Design review of a nanobody against a Sphingobium GntR family regulator

The starting design is a 119-residue nanobody (VHH) that meets a largely helical surface of its target, a GntR family transcriptional regulator from Sphingobium, with all three CDRs and part of its framework. Nothing here has been tested in an assay, and every structure and effect on binding is a model's prediction.

Target sequence: MKQTDSAQVASQRVADIVAEWILSGRLPPGSRIKQDEIATELHVSRIPVRDALRMLEARGLVTLRPNAGARVARSSGRDMELNYRMREALEPMLLAESLPHLVDIDIERMRETLHALRDAADVETFLPLDRQFHWIAFQRHQAPQLAQAVERLWDTGQSYRRAYAKLALKNGGRILHTEQELYFGAIERRELEIAQSALILHIRRTRTGLSSYGHLIDAEPVIRTSRL

Starting design: QVQLQESGGGLVQSGGSLRLSCAASRNFPLNYESGWYRQAPGNQRELVASIIYESVIKYVDSVKGRFTISRDIAENTVYLQMNSLNPEDTAVYYCKGDEFRSPKIKDYWGKGTQVTVSS

Predicted starting complex, target first:
Amino acid sequence: MKQTDSAQVASQRVADIVAEWILSGRLPPGSRIKQDEIATELHVSRIPVRDALRMLEARGLVTLRPNAGARVARSSGRDMELNYRMREALEPMLLAESLPHLVDIDIERMRETLHALRDAADVETFLPLDRQFHWIAFQRHQAPQLAQAVERLWDTGQSYRRAYAKLALKNGGRILHTEQELYFGAIERRELEIAQSALILHIRRTRTGLSSYGHLIDAEPVIRTSRL
Amino acid sequence: QVQLQESGGGLVQSGGSLRLSCAASRNFPLNYESGWYRQAPGNQRELVASIIYESVIKYVDSVKGRFTISRDIAENTVYLQMNSLNPEDTAVYYCKGDEFRSPKIKDYWGKGTQVTVSS
């Protein structure tokens, strides 16, 4: 591999790892990204780290300010509203591209994940399982541009998903579990229109539930709820 | 082109321990879920343990408390610490990764490593 290709590979690898740290919550929204610490941990120089941060800014996961350094991106309640409205429009389309191609092992994986979701006791267990549950249903798509758009909405909306998870776990999650059962039952029976309706209902109820808290998302890396 | 490479298998006495490692090349996509499967002669391949990121872990009942799965994201490596081994654990152990972010689901399998537990 030529030296230029090796440098690009290093920058891409750093970007992928830092993106996962952001999505897993190791680097919370609004936190400062310390380039020297990343370089030390990943055993690379500062150059590929800096280049990776520019890639992440282009993806909406990092903000770079000329004189204030790099921070994990933070989103507003207005951004949440638009993110979820786009999900309401695009995810039913993506489901339509995937559902006819799901096979029995996919359905069994969804069932197992659904059962694990019912037992999730904290946000860090809930979030990966919730993503797995939904993305198994999408995974057989043959629409890469649509899937990329939806994935970007999930990635940039991770703080909203954290806020929702806190709400769901605090109140025992009964409505959420009912919504997931209805959705999964339609998927299992290959009833596309019913599955799409259940998915839209879930996304919309989540959006309207989060909107009840006003701008709590704007103020903290971790969403606080006093009423839900 | 992308390869998962298992290591750490071998022959061990009952009650012993082994640690399996599964390394991917630095160009290997970062897996969403990683795991270990095993296949004994005459049986179907079964899940042993899986991990999402570094935290959401699942084990088959027969290995709970004895096996520990872990992941090093920076090194793109998945480990299986196997303690209190018994002859029923004898199998070929396979590493699996998958990626939900690609346009199509890609399952990646290693070539397998033999674990043999003698009485």

Residues are numbered sequentially along each chain, not by an antibody scheme.

In CDR1, Leu30 rests on target Asp16 and Glu20, Tyr32 lies against target Arg131 and Gln132, and Glu33 forms a salt bridge with target Arg109 and a hydrogen bond with Gln132. In CDR2, Ile52, Tyr53 and Val56 gather around target Pro128, while Lys58 pairs with target Glu112. Framework Arg71 pairs with target Glu20. CDR3 sets Phe100 against target Arg109, Ile136 and Gln139, Arg101 against target Glu151, and Pro103 beside target His141 and Pro144.

Each candidate is one substitution in the reference, meaning the best design so far, and is compared with it. The starting design is the first reference.

1. Lys58Glu, in CDR2, is predicted to bind more weakly. Lys58 forms a salt bridge with target Glu112, and glutamate would replace that attraction with repulsion between two acids. The candidate has no reliable modelled placement, so the charge clash is a reasonable inference and cannot be read from its contacts. The reference keeps Lys58.

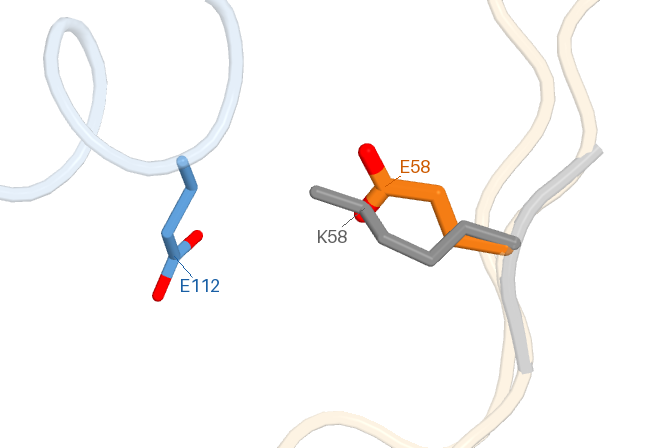
Lys58Glu laid onto the earlier design's pose near target Glu112, with the old side chain in gray, the new one in orange and target residues in blue. In every panel, a dashed line is a polar contact in that particular model; the description keeps to bonds found in a majority of the models.

2. Tyr53Trp, in CDR2, is predicted to bind more tightly. Tyrosine lies against target Glu20 and Pro128. Tryptophan keeps both contacts, extends to target Leu23 and adds a hydrogen bond to Glu20, while binder Phe100 gains contact with target Gln132. The larger indole probably suits this site because it covers more nonpolar surface and still offers a donor to the acid. This candidate becomes the reference.

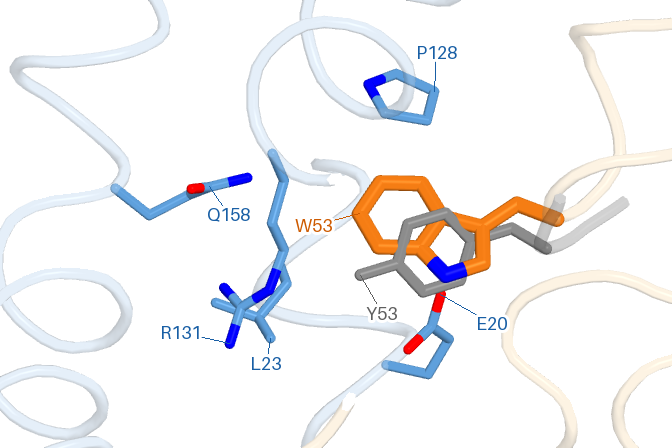
Tyr53Trp with target Glu20, Leu23, Pro128, Arg131 and Gln158.

3. With Ser55Tyr, also in CDR2, predicted binding is greatly reduced. The small serine only grazes target Glu124, and with tyrosine the model cannot settle on a placement for the binder. There may be too little room for an aromatic ring so near the target helix, though no new contacts are available to confirm it. Ser55 stays.

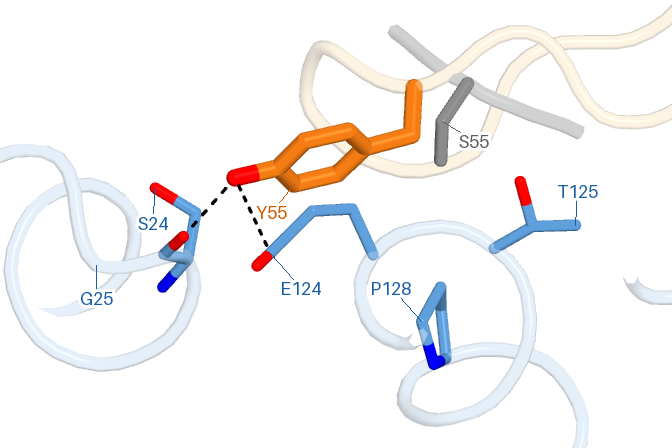
Ser55Tyr with target Ser24, Gly25, Glu124, Thr125 and Pro128.

4. Pro29Thr, in CDR1, leaves predicted binding essentially unchanged. Proline only brushes target Asp16, whereas threonine sits against it, and binder Arg101 gains a salt bridge to the same aspartate. However, neighbouring Leu30 loses its contact with target Glu20. The gains and the loss appear to cancel, and the reference retains Pro29.

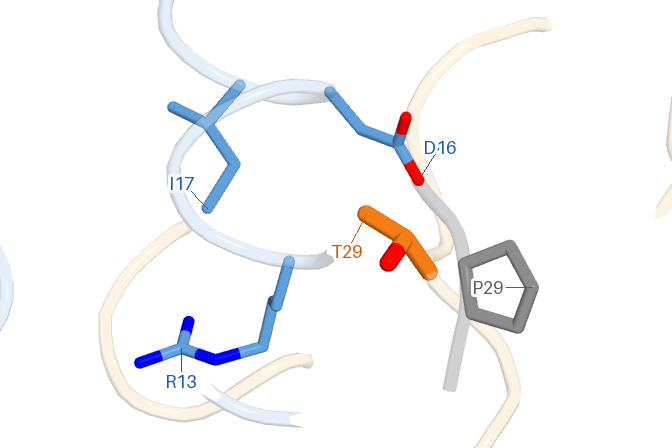
Pro29Thr with target Arg13, Asp16 and Ile17.

5. Glu33Tyr, in CDR1, is far inferior by the score. Glu33 both pairs with target Arg109 and hydrogen-bonds to target Gln132. Tyrosine is neutral and much bulkier, and the candidate yields no dependable model of the complex. Loss of the charge pair is a likely cause, although this substitution cannot separate that from crowding. Glu33 is kept.

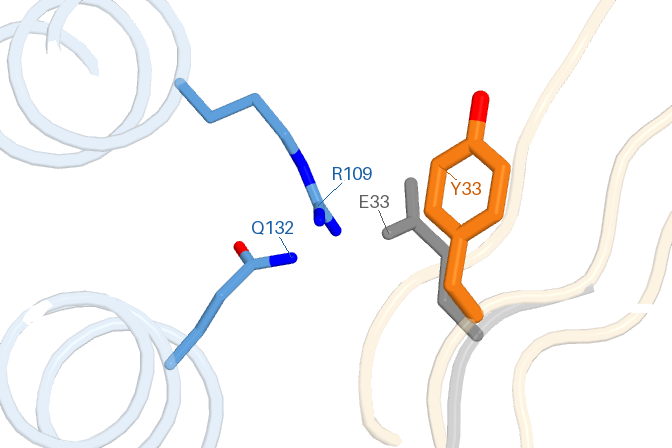
Glu33Tyr laid onto the earlier design's pose, with target Arg109 and Gln132.

6. Ser102Ala, in CDR3, is predicted to bind worse. Serine makes only a glancing contact with target Glu151, and alanine an equally faint one with target His141. These contacts do not explain the result. Removing the hydroxyl may cost a polar interaction or alter the loop's preferred shape. The reference keeps Ser102.

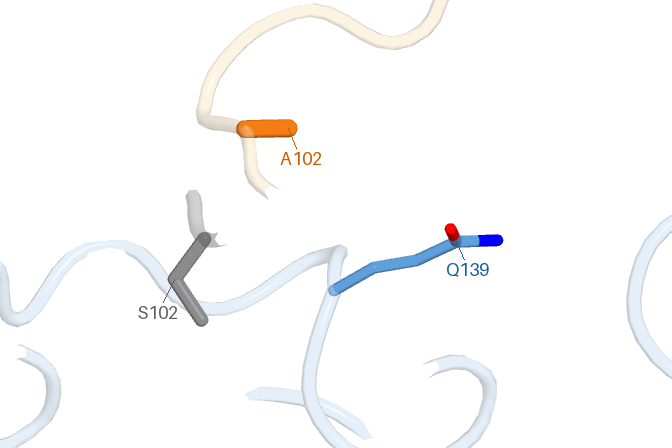
Ser102Ala near target Gln139, with the old binder laid onto the new pose.

7. Predicted binding is reduced by Phe100Gln, in CDR3. In the reference, the phenyl ring lies against target Gln132 and Ile136. With glutamine, the binder's position becomes uncertain. A polar amide is probably a poor replacement for the nonpolar surface presented here, and the substitution is not carried forward.

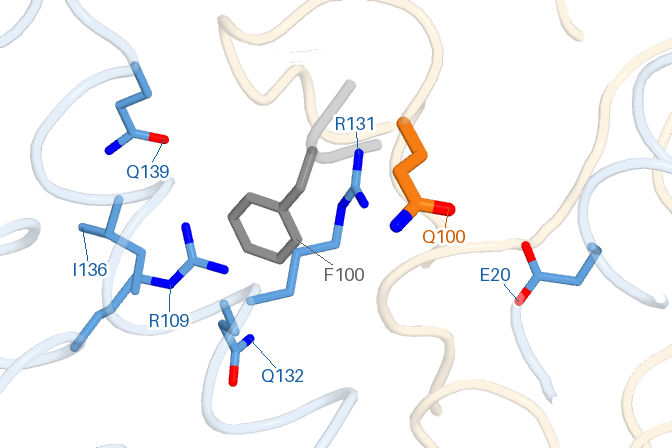
Phe100Gln laid onto the earlier design's pose, with target Glu20, Arg109, Arg131, Gln132, Ile136 and Gln139.

8. Pro103Phe, in CDR3, is superior by the score. Proline touches target Pro144 and makes a backbone hydrogen bond to His141. Phenylalanine instead reaches a largely hydrophobic pocket formed by target Leu94, Trp135, Phe138, Ala147, Val150 and Glu151, and the binder shifts on the target. Binder Ser102 now hydrogen-bonds to target His141 and Glu151, Lys104 bonds to the backbone of target Gln139, and Arg101 is no longer near the like charge of target Arg59. In exchange, Leu30 loses target Glu20 and Glu33 loses its bond to target Gln132. Burial of the ring is the most plausible source of the gain, perhaps helped by the rearranged loop. This candidate is the new reference.

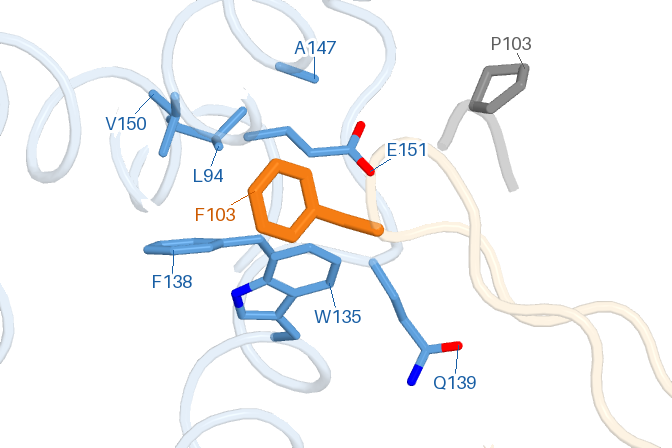
Pro103Phe with target Leu94, Trp135, Phe138, Gln139, Ala147, Val150 and Glu151, with the old binder laid onto the new pose.

9. Lys58Arg, in CDR2, is predicted to bind better. In the current reference, Lys58 no longer has a consistent partner on the target. Arginine only skims target Ala116, but binder Glu33 regains its hydrogen bond to target Gln132. So faint a direct contact hardly accounts for the gain, which may be indirect. Together with the glutamate result, it suggests that positive charge suits this position. Arg58 joins the reference.

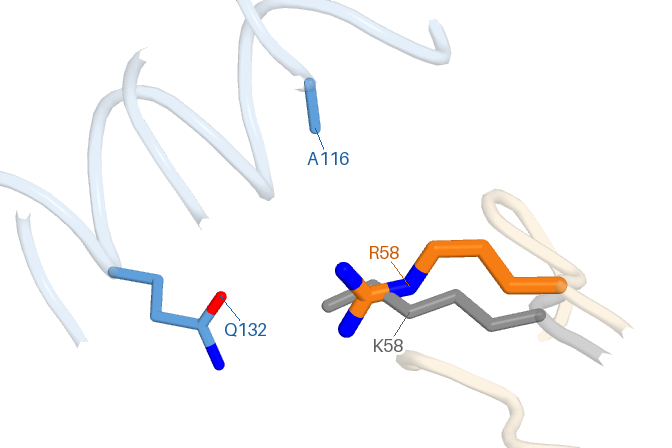
Lys58Arg with target Ala116 and Gln132.

10. Glu54Gly, in CDR2, is inferior by the score. Glu54 has no persistent contact with the target, and glycine comes only marginally within reach of target Glu20, so the interface offers no clear explanation. Glycine may loosen the loop that presents Trp53 and Val56. Glu54 remains.

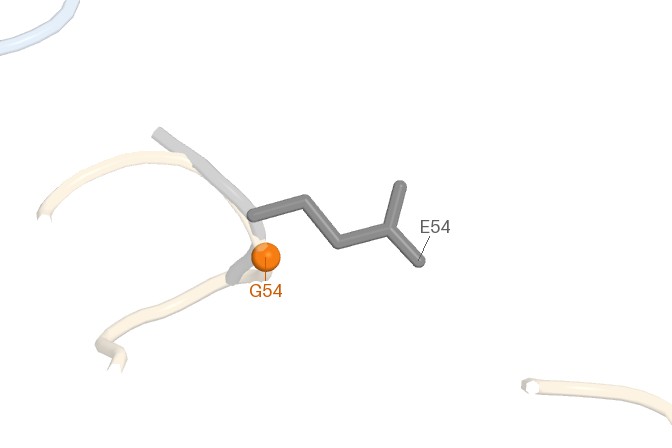
Glu54Gly, with no target residue close enough to be drawn.

11. With Phe100Met, in CDR3, predicted binding is improved. Phe100 now lies against target Gln132 and Trp135, and methionine keeps only Trp135. The added contacts are in CDR1: Asn27 meets target Ala10, Asn31 meets target Asp16, and the backbone of Leu30 hydrogen-bonds to target Arg13, although Tyr32 loses its bond to the backbone of Gln132. Unlike glutamine, methionine keeps the position hydrophobic, and its flexibility may let the binder settle more closely elsewhere. This candidate becomes the reference.

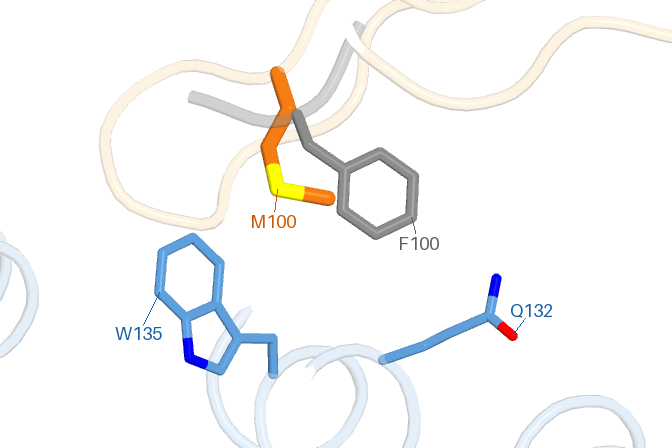
Phe100Met with target Gln132 and Trp135.

12. Pro29Ser, in CDR1, is predicted to bind more weakly. Proline has no lasting target contact in this reference, whereas serine touches target Asp16 and hydrogen-bonds to it. Yet Asn27 loses target Ala10, and both Leu30 and framework Asn76 lose hydrogen bonds to target Arg13. As with threonine, a gain at Asp16 comes with losses nearby, and here they seem to outweigh it. Proline may help shape the loop, and it is retained.

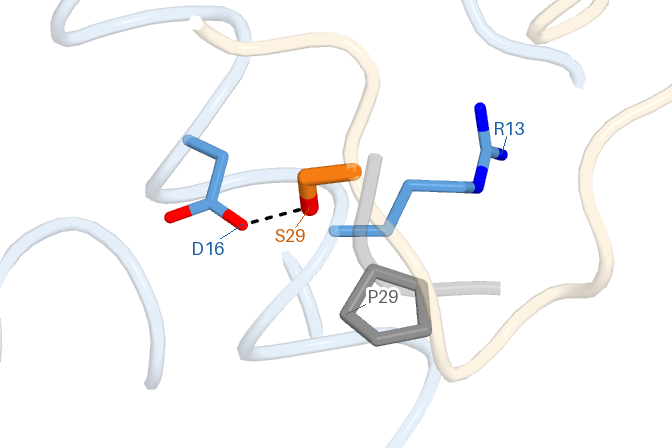
Pro29Ser with target Arg13 and Asp16.

13. Leu30Tyr, in CDR1, is about level by the score. Leucine contributes a backbone hydrogen bond to target Arg13. Tyrosine instead lies along target Asp16, Ile17 and Glu20 and hydrogen-bonds to Glu20. Binder Tyr32 trades target Gln132 for Pro128, while Asn27 and Asn31 lose their contacts with target Ala10 and Asp16. The ring seems to redistribute the loop's contacts without net benefit, so Leu30 stays.

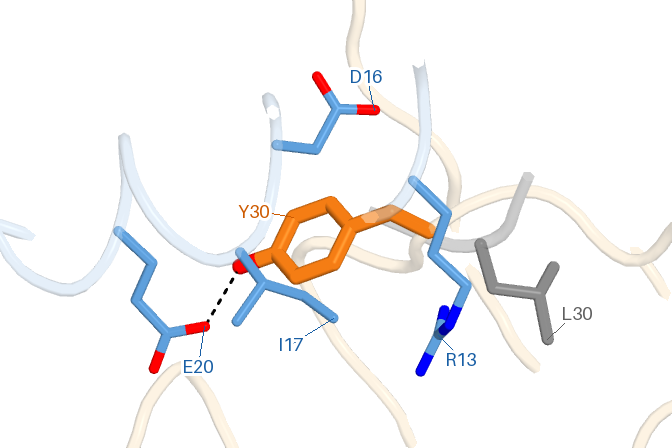
Leu30Tyr with target Arg13, Asp16, Ile17 and Glu20.

14. Phe103His, in CDR3, is predicted to bind far worse. Histidine keeps contact with target His141 and Ala147 and makes a backbone hydrogen bond to His141, but it gives up Leu94, Trp135, Phe138, Val150 and Glu151. Farther away, Asn27 and Leu30 lose their hold on target Ala10 and Arg13, and framework Ala74 exchanges contact with target Leu42 for a backbone bond to Arg13. The smaller, more polar imidazole apparently cannot fill the pocket as a phenyl ring does. Phe103 is kept.

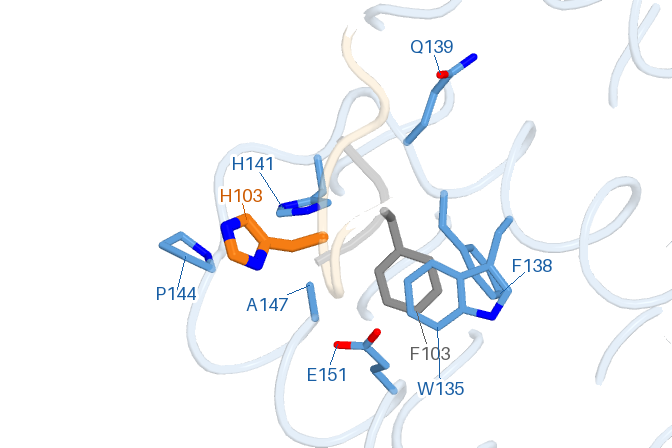
Phe103His with target Trp135, Phe138, Gln139, His141, Pro144, Ala147 and Glu151.

The best design overall is candidate 11, carrying Tyr53Trp + Lys58Arg + Phe100Met + Pro103Phe. It is predicted to bind far better than the starting design, and its interface is modelled with confidence.

Final design: QVQLQESGGGLVQSGGSLRLSCAASRNFPLNYESGWYRQAPGNQRELVASIIWESVIRYVDSVKGRFTISRDIAENTVYLQMNSLNPEDTAVYYCKGDEMRSFKIKDYWGKGTQVTVSS

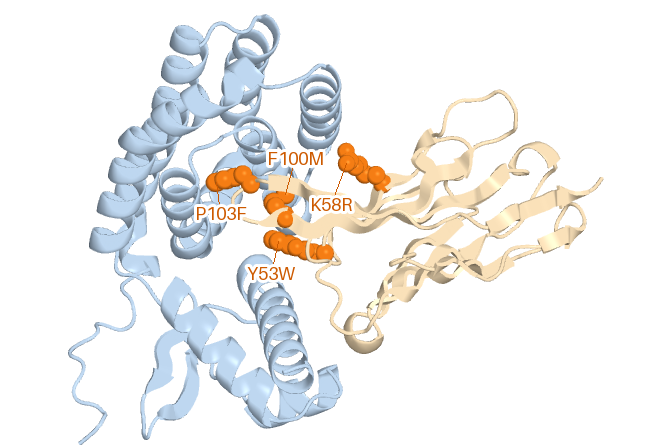
The whole final complex, with the target in pale blue, the binder in pale orange and side chains that differ from the start as orange spheres.

For this target, the predictions favor hydrophobic anchors at two sites. Binder position 103 does best with phenylalanine in the pocket around target Leu94, Trp135, Phe138 and Val150, supported by methionine at 100 against Trp135. Position 53 does best with tryptophan across target Glu20, Leu23, Ser24 and Pro128, with Val56 covering Thr125, Pro128 and Leu129.

Around these anchors, the predictions favor keeping binder Glu33 for target Arg109 and Gln132, serine at 102 for His141 and Glu151, serine at 55 for the backbone of Glu124, and arginine at 58. The final model also pairs binder Arg71 with target Glu20 and Arg101 with Asp16, and holds target Arg13 between CDR1 and the framework, although the paired arginines are not varied here.

The predictions disfavor tyrosine at 33 or 55, an acid at 58, glycine at 54, serine at 29, alanine at 102, and polar replacements at 100 or 103. Extra contacts from positions 29 and 30 bring no predicted gain, so a new contact there is best weighed against what the rest of the binder gives up.